# Side-chain changes in a nanobody designed against GlpE

The target is the thiosulfate sulfurtransferase GlpE from Usitatibacter.

Target sequence: MANAPVVREIPATELKAMFDRGETFELIDVRTRAERSIAEIHGSRLLDQGSYDALTQLDHDTPLVFTCHHGERSRQAAQHFAQLGFENVSNVSDGIDGWSLSVDPGVRRY

Starting nanobody, numbered sequentially along the chain: QVQLQESGGGLVQAGGSLRLSCAASGSTSSIIVMGWYRQAPGKEREFVAGIDSDGNTYYADSVKGRFTISRDNDTVYLQMNSLKPEDTAVYYCAAEASLGSGPVDNRFYWGQGTQVTVSS

A model of the two together, with the target as the first chain:
Amino acid sequence: MANAPVVREIPATELKAMFDRGETFELIDVRTRAERSIAEIHGSRLLDQGSYDALTQLDHDTPLVFTCHHGERSRQAAQHFAQLGFENVSNVSDGIDGWSLSVDPGVRRY
Amino acid sequence: QVQLQESGGGLVQAGGSLRLSCAASGSTSSIIVMGWYRQAPGKEREFVAGIDSDGNTYYADSVKGRFTISRDNDTVYLQMNSLKPEDTAVYYCAAEASLGSGPVDNRFYWGQGTQVTVSS
């Protein structure tokens, strides 16, 4: 039996708490470039070919946090990295929309 | 591969309107977003508007309420109303396409650009 990869589901408020505690992690935005042009979470990096290559070379105990608009696309990306062997993988379950609503109203909703 | 062909640019007086078109060809079923970027002389290329395969639309704040993006099959239109001299730029059609099975197999394609000039 293969072990199921585990992705933690966290709300945007927990992401804020992680920042406030000074935790070290990679915050990865899996949205389209069009969406990122509207708004972004400060400290996030877009998942593209270059950032993917860089991320897959990190030690597998590196904390990774994935986000998208509402949490669906980012869950799939998070599962992909967990299957690659990353041991500390989280998904922001309410995405940048939840971030705008509960953390930073200066981040534009769409 | 995706190829993009823009049309509809030109010279117009401030307050006027133009309609840009962008026809996509090639592997068009893989396109997840089509849209428009613009580049004024001496400035970086900036996002203008986009439409995804679900019909959601996205607009830069500087054009919201004046520009409307729409899609008919593989052709995307940008209706530009209440044009200002600040809208003068080369307008580029762009497409994001998902061409693989991984989270990073998106490709980004550009058209050749069409000049829009708004005289005061």
């Amino acid at each position: 039996m293969a072990n199921a990869p585990v992705v933690r589901e966290i709300p945007a408020t927990e992401l804020k708490a992680m920042f406030d505690r000074g935790e070290t992690f990679e915050l990865i935005d899996v949205r389209t470039r069009a969406e990122r042009s509207i708004a972004e979470i400060h400290g996030s990096r877009l998942l593209d070919q270059g950032s993917y290559d860089a991320l897959t070379q990190l030690d597998h105990d590196t904390p990774l946090v994935f986000t998208c608009h509402h949490g669906e696309r980012s869950r799939q990306a998070a599962q992909h990295f967990a299957q690659l062997g990353f041991e500390n993988v989280s998904n922001v379950s309410d995405g940048i929309d939840g971030w705008s609503l509960s953390v930073d109203p200066g981040v534009r909703r769409y | 591969q995706v190829q993009l062909q823009e049309s509809g640019g030109g010279l117009v007086q401030a307050g006027g309107s133009l309609r840009l078109s962008c026809a996509a060809s090639g592997s068009t079923s893989s396109i997840i977003v089509m849209g428009w970027y613009r580049q004024a002389p001496g400035k970086e290329r900036e996002f203008v508007a986009g439409i995804d395969s679900d019909g959601n639309t996205y607009y830069a704040d500087s054009v919201k309420g004046r520009f409307t993006i729409s899609r008919d099959n593989d052709t995307v239109y940008l209706q530009m109303n209440s044009l200002k001299p600040e809208d003068t730029a080369v307008y580029y059609c762009a497409a994001e396409a998902s061409l693989g099975s991984g989270p990073v197999d998106n490709r980004f394609y550009w058209g050749q650009g069409t000049q829009v000039t708004v005289s005061s």

All structures, and all gains, losses and ties in binding described here, are computed rather than measured.

## 1. Y59W, V104T and F108M

Y59W, V104T and F108M together give a better predicted binder. In CDR2, Trp59 keeps the backbone hydrogen bond that Tyr59 makes to target Arg108. In CDR3, Met108 replaces Phe108 against target Arg33, while Thr104 retains the valine's packing on target Leu47 and Tyr52 but loses Asp48. Binder Lys64 also no longer lies near the like charge of Arg108. The gain cannot be assigned to any one change, and all three carry forward in the parent, the best design so far.

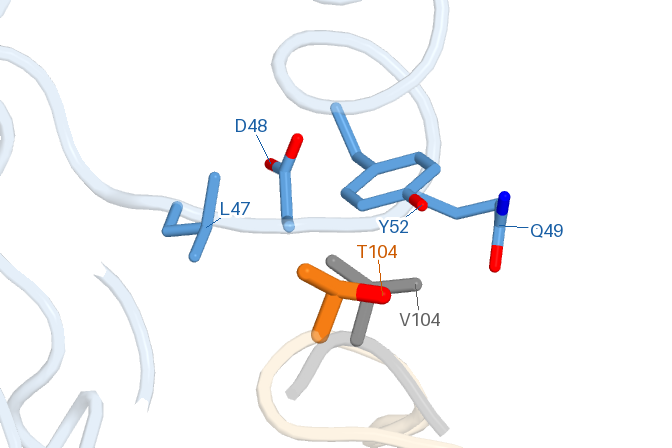
V104T beside target Leu47, Asp48, Gln49 and Tyr52, with the old side chain gray, the new one orange and target residues blue. In every panel, a dashed line is a polar contact in that particular model; the text counts only contacts that most of the models share.

## 2. T104R

Relative to the parent, T104R strengthens the predicted interaction. Arg104 gives up the threonine's contact with target Leu47, but it packs on and hydrogen-bonds to Tyr52, and its backbone pairs with that of Gln49. Neighboring binder Pro103 now rests on target Val30. A longer polar side chain may seat this part of CDR3 better. Arg104 is kept.

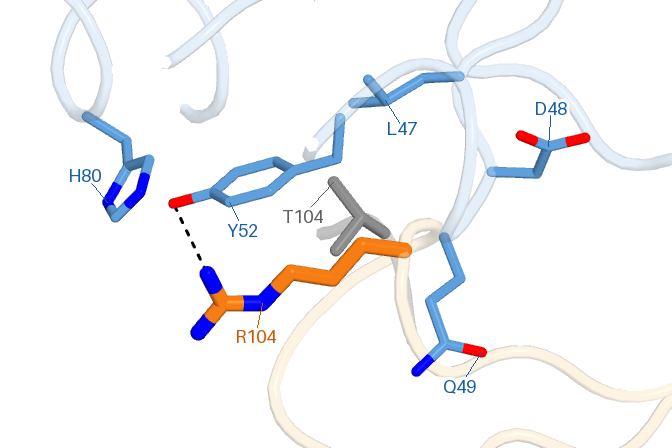
T104R with target Leu47, Asp48, Gln49, Tyr52 and His80.

## 3. E96Y

E96Y is strongly unfavorable for predicted binding. In the parent, Glu96 of CDR3 lies against target Thr32 and Arg33 and hydrogen-bonds to the Arg33 backbone. With tyrosine, the nanobody cannot be placed reliably on the target. A compact carboxylate suits a backbone amide beside a positive residue, and a bulky neutral ring is probably a poor substitute. Glu96 stays.

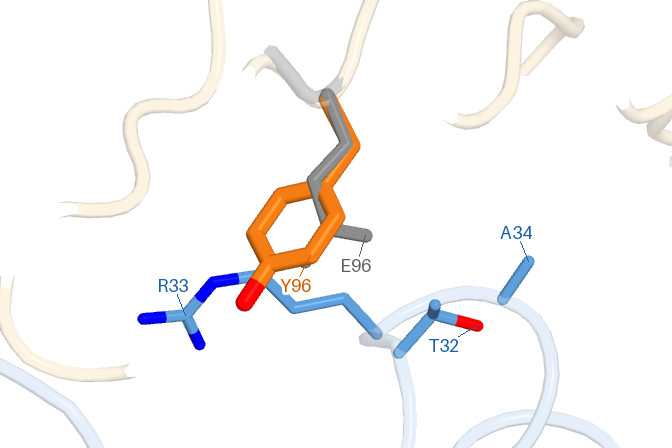
E96Y with target Thr32, Arg33 and Ala34, the variant overlaid on the parent's pose.

## 4. T57I

In the T57I variant, the modelled interaction is essentially preserved. Neither threonine nor isoleucine at this CDR2 position makes a persistent target contact. Elsewhere, binder Asp61 packs on target Arg108, binder Lys64 approaches that same positive residue, and Glu96 forms a salt bridge with target Arg33. These shifts bring no net advantage, and the parent keeps Thr57.

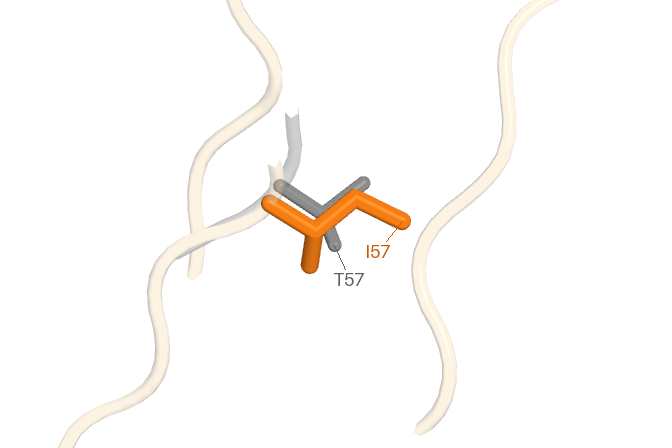
T57I, with no target residue near enough to be drawn.

## 5. Y58W

Y58W amounts to a major downgrade in predicted binding. Tyr58 in CDR2 fits against Glu35 and Ile38 on a target helix and Tyr110 on a loop. Tryptophan leaves the complex without a dependable pose. It is also aromatic, but its fused rings may be too wide for this site. The change is discarded.

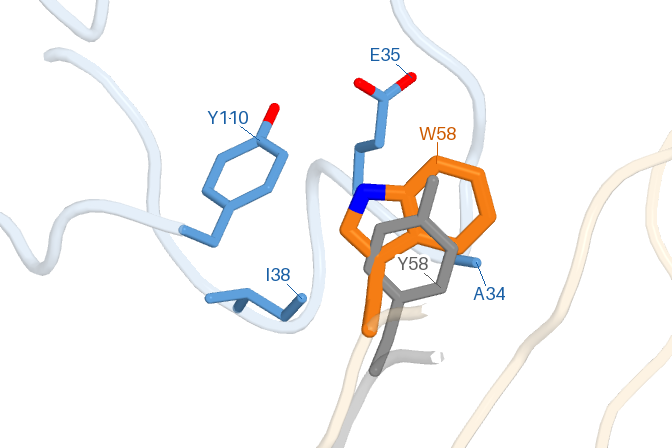
Y58W with target Ala34, Glu35, Ile38 and Tyr110.

## 6. V33N

The next change is V33N, and the computed outcome is a steep decline. Val33 in CDR1 packs on target Thr32, whereas Asn33 only grazes Thr32 and Ala34. Framework Phe47 of the binder also loses its contact with Ala34. A polar amide apparently cannot supply the close fit of a small, branched hydrocarbon, and Val33 is retained.

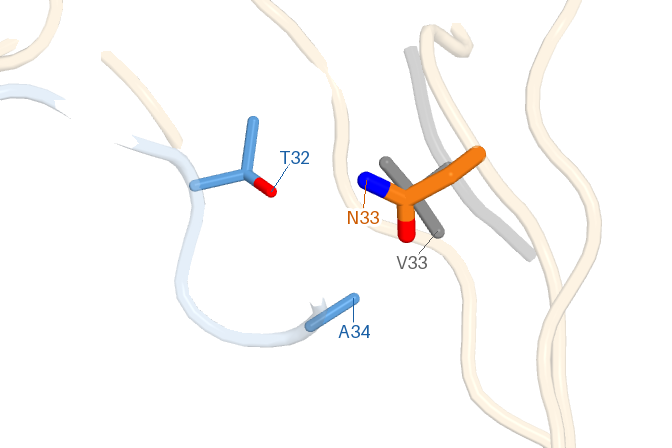
V33N with target Thr32 and Ala34.

## 7. W59Y, E96F and R104F

Combining W59Y, E96F and R104F gives a far worse predicted binder, with no credible placement on the target. Phenylalanine side chains cannot reproduce the hydrogen bonds from Glu96 to the target's Arg33 backbone or from Arg104 to target Tyr52. Tyr59 simply restores the starting residue. E96F is a plausible cause given the E96Y result, but this trial does not isolate it. The parent is unchanged.

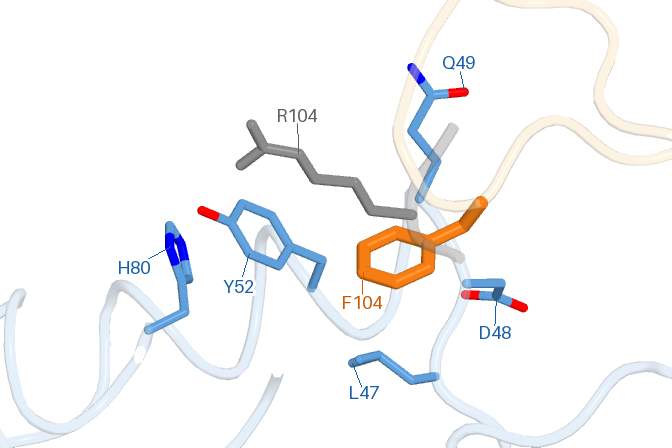
R104F with target Leu47, Asp48, Gln49, Tyr52 and His80.

## 8. E96T

Compared with the parent, E96T makes the predicted interaction much weaker. The nanobody adopts a different pose, in which Thr96 leaves target Thr32 and Arg33 to pack on Gly22 and hydrogen-bond to its backbone. A small residue thus fares poorly here, as the aromatic ones do, suggesting that the original pose depends on glutamate's reach and charge. Glu96 stays.

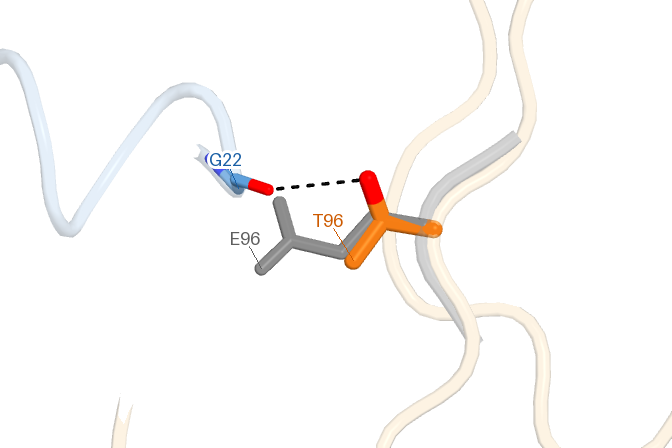
E96T beside target Gly22, with the parent overlaid on the variant's pose.

## 9. I32E, W59Y and R104V

The set I32E, W59Y and R104V is highly unfavorable for modelled binding. Glu32 in CDR1, like the isoleucine before it, only brushes target Thr32. Tyr59 lacks the backbone hydrogen bond to target Arg108 and makes marginal contact with it and Ile38. Val104 packs on target Leu47 but loses the hydrogen bonds to Gln49 and Tyr52, while binder Pro103 shifts from target Val30 to His80. The lost hydrogen bonds may contribute, although the individual effects cannot be separated. None of the changes is kept.

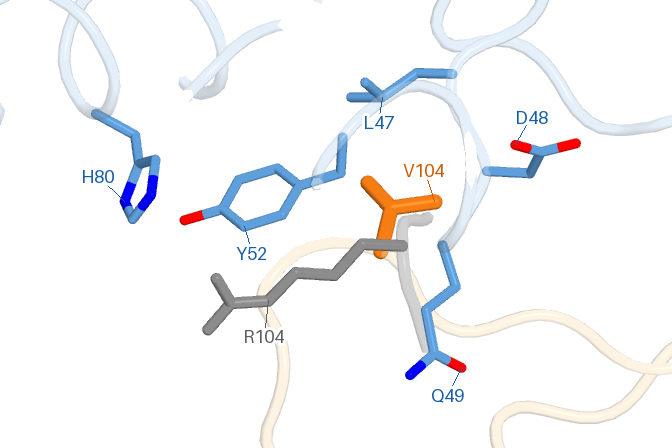
R104V with target Leu47, Asp48, Gln49, Tyr52 and His80.

## 10. R104H

In the R104H variant, the predicted interaction is strengthened. His104 keeps the backbone pairing with target Gln49 and the packing on Tyr52. It gives up the arginine's hydrogen bond to Tyr52 but adds packing on Leu47 and Asp48. The compact polar ring seems to combine the starting valine's packing with the backbone pairing seen with arginine. Glu96 also gains a salt bridge to target Arg33, though that appears without net benefit in trial 4. This variant becomes the parent.

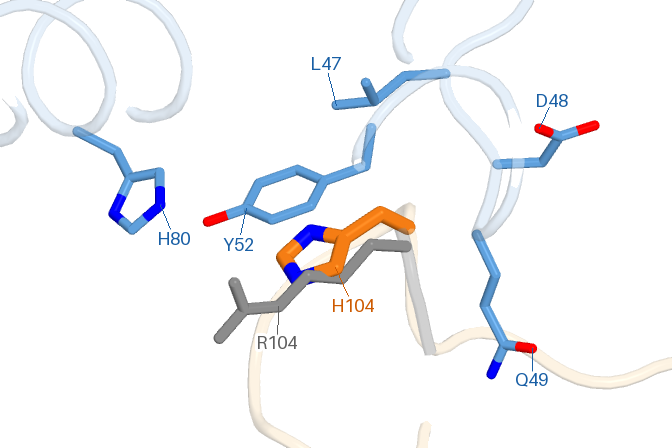
R104H with target Leu47, Asp48, Gln49, Tyr52 and His80.

## 11. I32Y, W59P and P103S

Together, I32Y, W59P and P103S are a large downgrade in predicted binding. Tyr32 packs on target Thr32 more fully than isoleucine does, and Pro59 retains the backbone hydrogen bond to target Arg108. Ser103, however, loses the proline's contact with target Val30, and Glu96 trades its salt bridge with Arg33 for a hydrogen bond to the Ala34 backbone. Removing proline may loosen CDR3, while adding one may strain CDR2, but neither effect is tested alone. The parent stands.

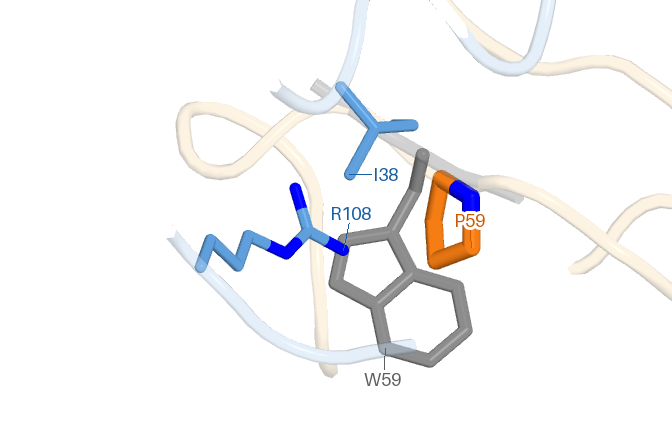
W59P with target Ile38 and Arg108.

## 12. V33L, W59Q and N106D

The next changes are V33L, W59Q and N106D, and predicted binding falls sharply. Leu33 packs on target Ala34 instead of Thr32, and Gln59 keeps the backbone hydrogen bond to target Arg108. In CDR3, Asp106 turns the asparagine's glancing contact with target Arg33 into a salt bridge, while Pro103 moves from target Val30 to Leu47. The contacts do not clearly explain so large a loss, but a new salt bridge evidently does not guarantee improvement. The set is dropped.

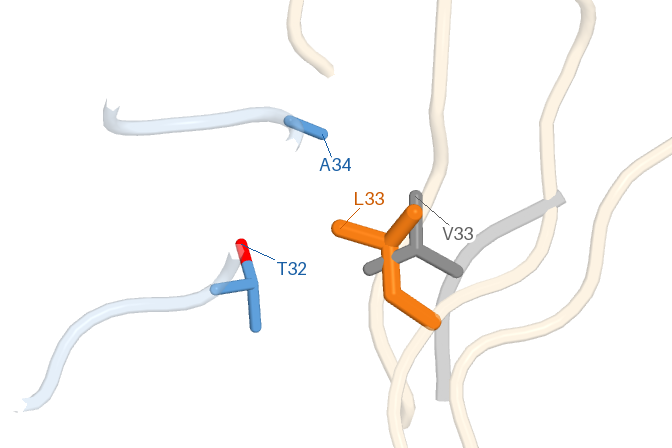
V33L with target Thr32 and Ala34.

## 13. Y58N

Y58N gives a much poorer predicted binder, for which no reliable pose emerges. Asparagine is short and polar, and probably lacks the nonpolar surface that Tyr58 presents to target Glu35, Ile38 and Tyr110. Tyr58 is retained.

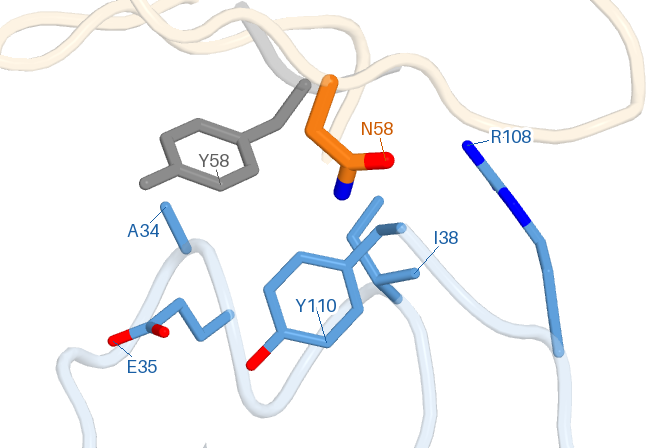
Y58N with target Ala34, Glu35, Ile38, Arg108 and Tyr110, the variant overlaid on the parent's pose.

## 14. V33Y

Relative to the parent, V33Y greatly weakens the computed interaction. The valine's packing on target Thr32 gives way to a complex with no well-defined arrangement. Alongside the asparagine and leucine variants, this suggests a tight space that is selective for both shape and nonpolar character. Val33 stays.

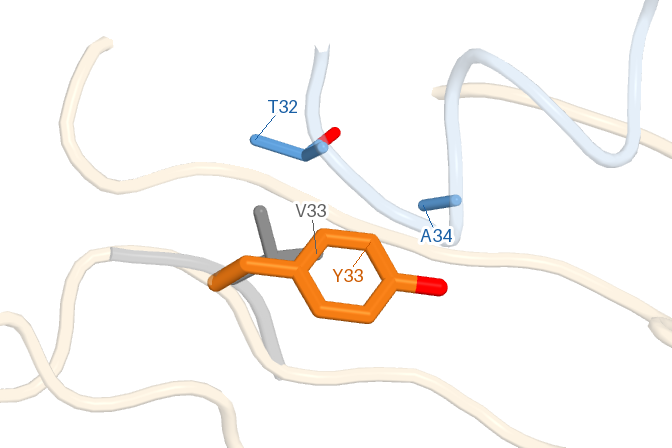
V33Y with target Thr32 and Ala34, the variant overlaid on the parent's pose.

## 15. Y58R

Y58R is very unfavorable for predicted binding. Arginine could in principle pair with target Glu35, but the model finds no convincing pose. A flexible, charged side chain appears unable to replace the tyrosine's packing on Ile38 and Tyr110. The change is not carried forward.

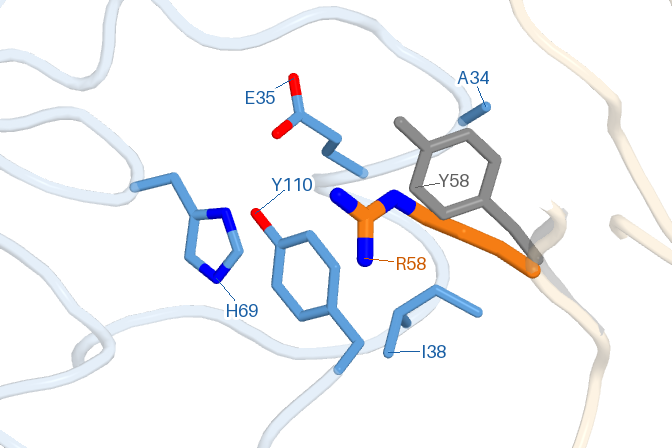
Y58R with target Ala34, Glu35, Ile38, His69 and Tyr110, the variant overlaid on the parent's pose.

## 16. Y58L

In the Y58L variant, predicted binding holds about level. Leu58 maintains the packing on target Glu35, Ile38 and Tyr110 and also reaches Ala34. Neither the ring nor the hydroxyl of tyrosine therefore seems essential. Given the tryptophan, asparagine and arginine results, the likely requirement is a largely nonpolar side chain of moderate size. With no clear gain, the parent keeps Tyr58.

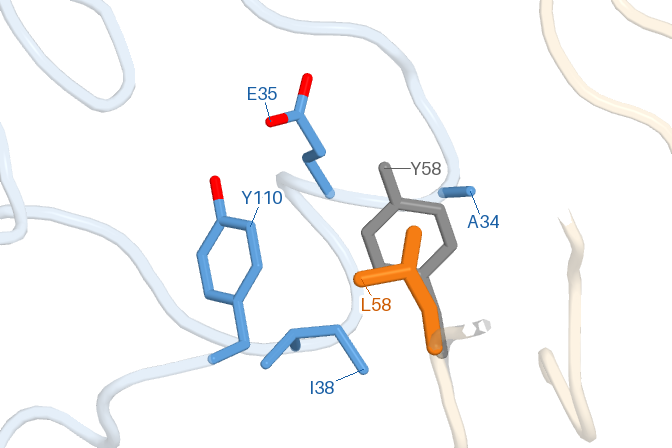
Y58L with target Ala34, Glu35, Ile38 and Tyr110.

## 17. T57I

T57I, now made in the His104 parent, is about neutral for predicted binding. Position 57 again has no lasting target contact with either side chain, and added packing of binder Asp61 on target Arg108 brings no clear benefit. Thr57 remains.

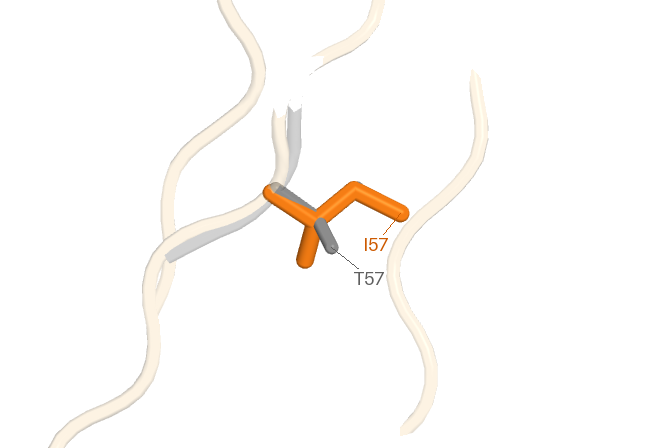
T57I, with no target residue within drawing range.

## The best design and what GlpE favors

The best design is the one from trial 10. It differs from the start by Y59W, V104H and F108M, has a confidently modelled interface, and is predicted to bind far better.

Final sequence: QVQLQESGGGLVQAGGSLRLSCAASGSTSSIIVMGWYRQAPGKEREFVAGIDSDGNTYWADSVKGRFTISRDNDTVYLQMNSLKPEDTAVYYCAAEASLGSGPHDNRMYWGQGTQVTVSS

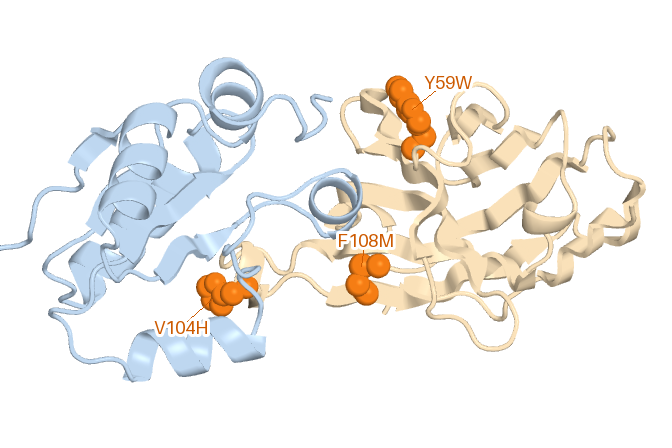
The whole final complex, with the target pale blue, the binder pale orange and side chains that differ from the start as orange spheres.

The predictions favor a binder that grips the target helix from Arg33 to Ile38 and the residues around it. Glutamate is preferred at binder position 96, where it meets the backbone and charge of Arg33. Position 33 favors a small, branched, nonpolar valine against Thr32. Position 58 takes tyrosine or leucine against Glu35, Ile38 and Tyr110. Framework Phe47 packs on Ala34, Ser37 and Ile38, and Asp61 forms a salt bridge with Arg108, although neither is varied here.

The clearest gains come at binder position 104, where histidine does best, packing on target Leu47, Asp48 and Tyr52 while its backbone pairs with Gln49. Pro103 against Val30, Met108 against Arg33 and Trp59, with its backbone bond to Arg108, complete the interface, but their separate contributions are unresolved. Isoleucine at position 57 offers no advantage. The predictions argue against aromatic residues or threonine at 96, polar or bulky residues at 33, and oversized, small polar or positively charged side chains at 58.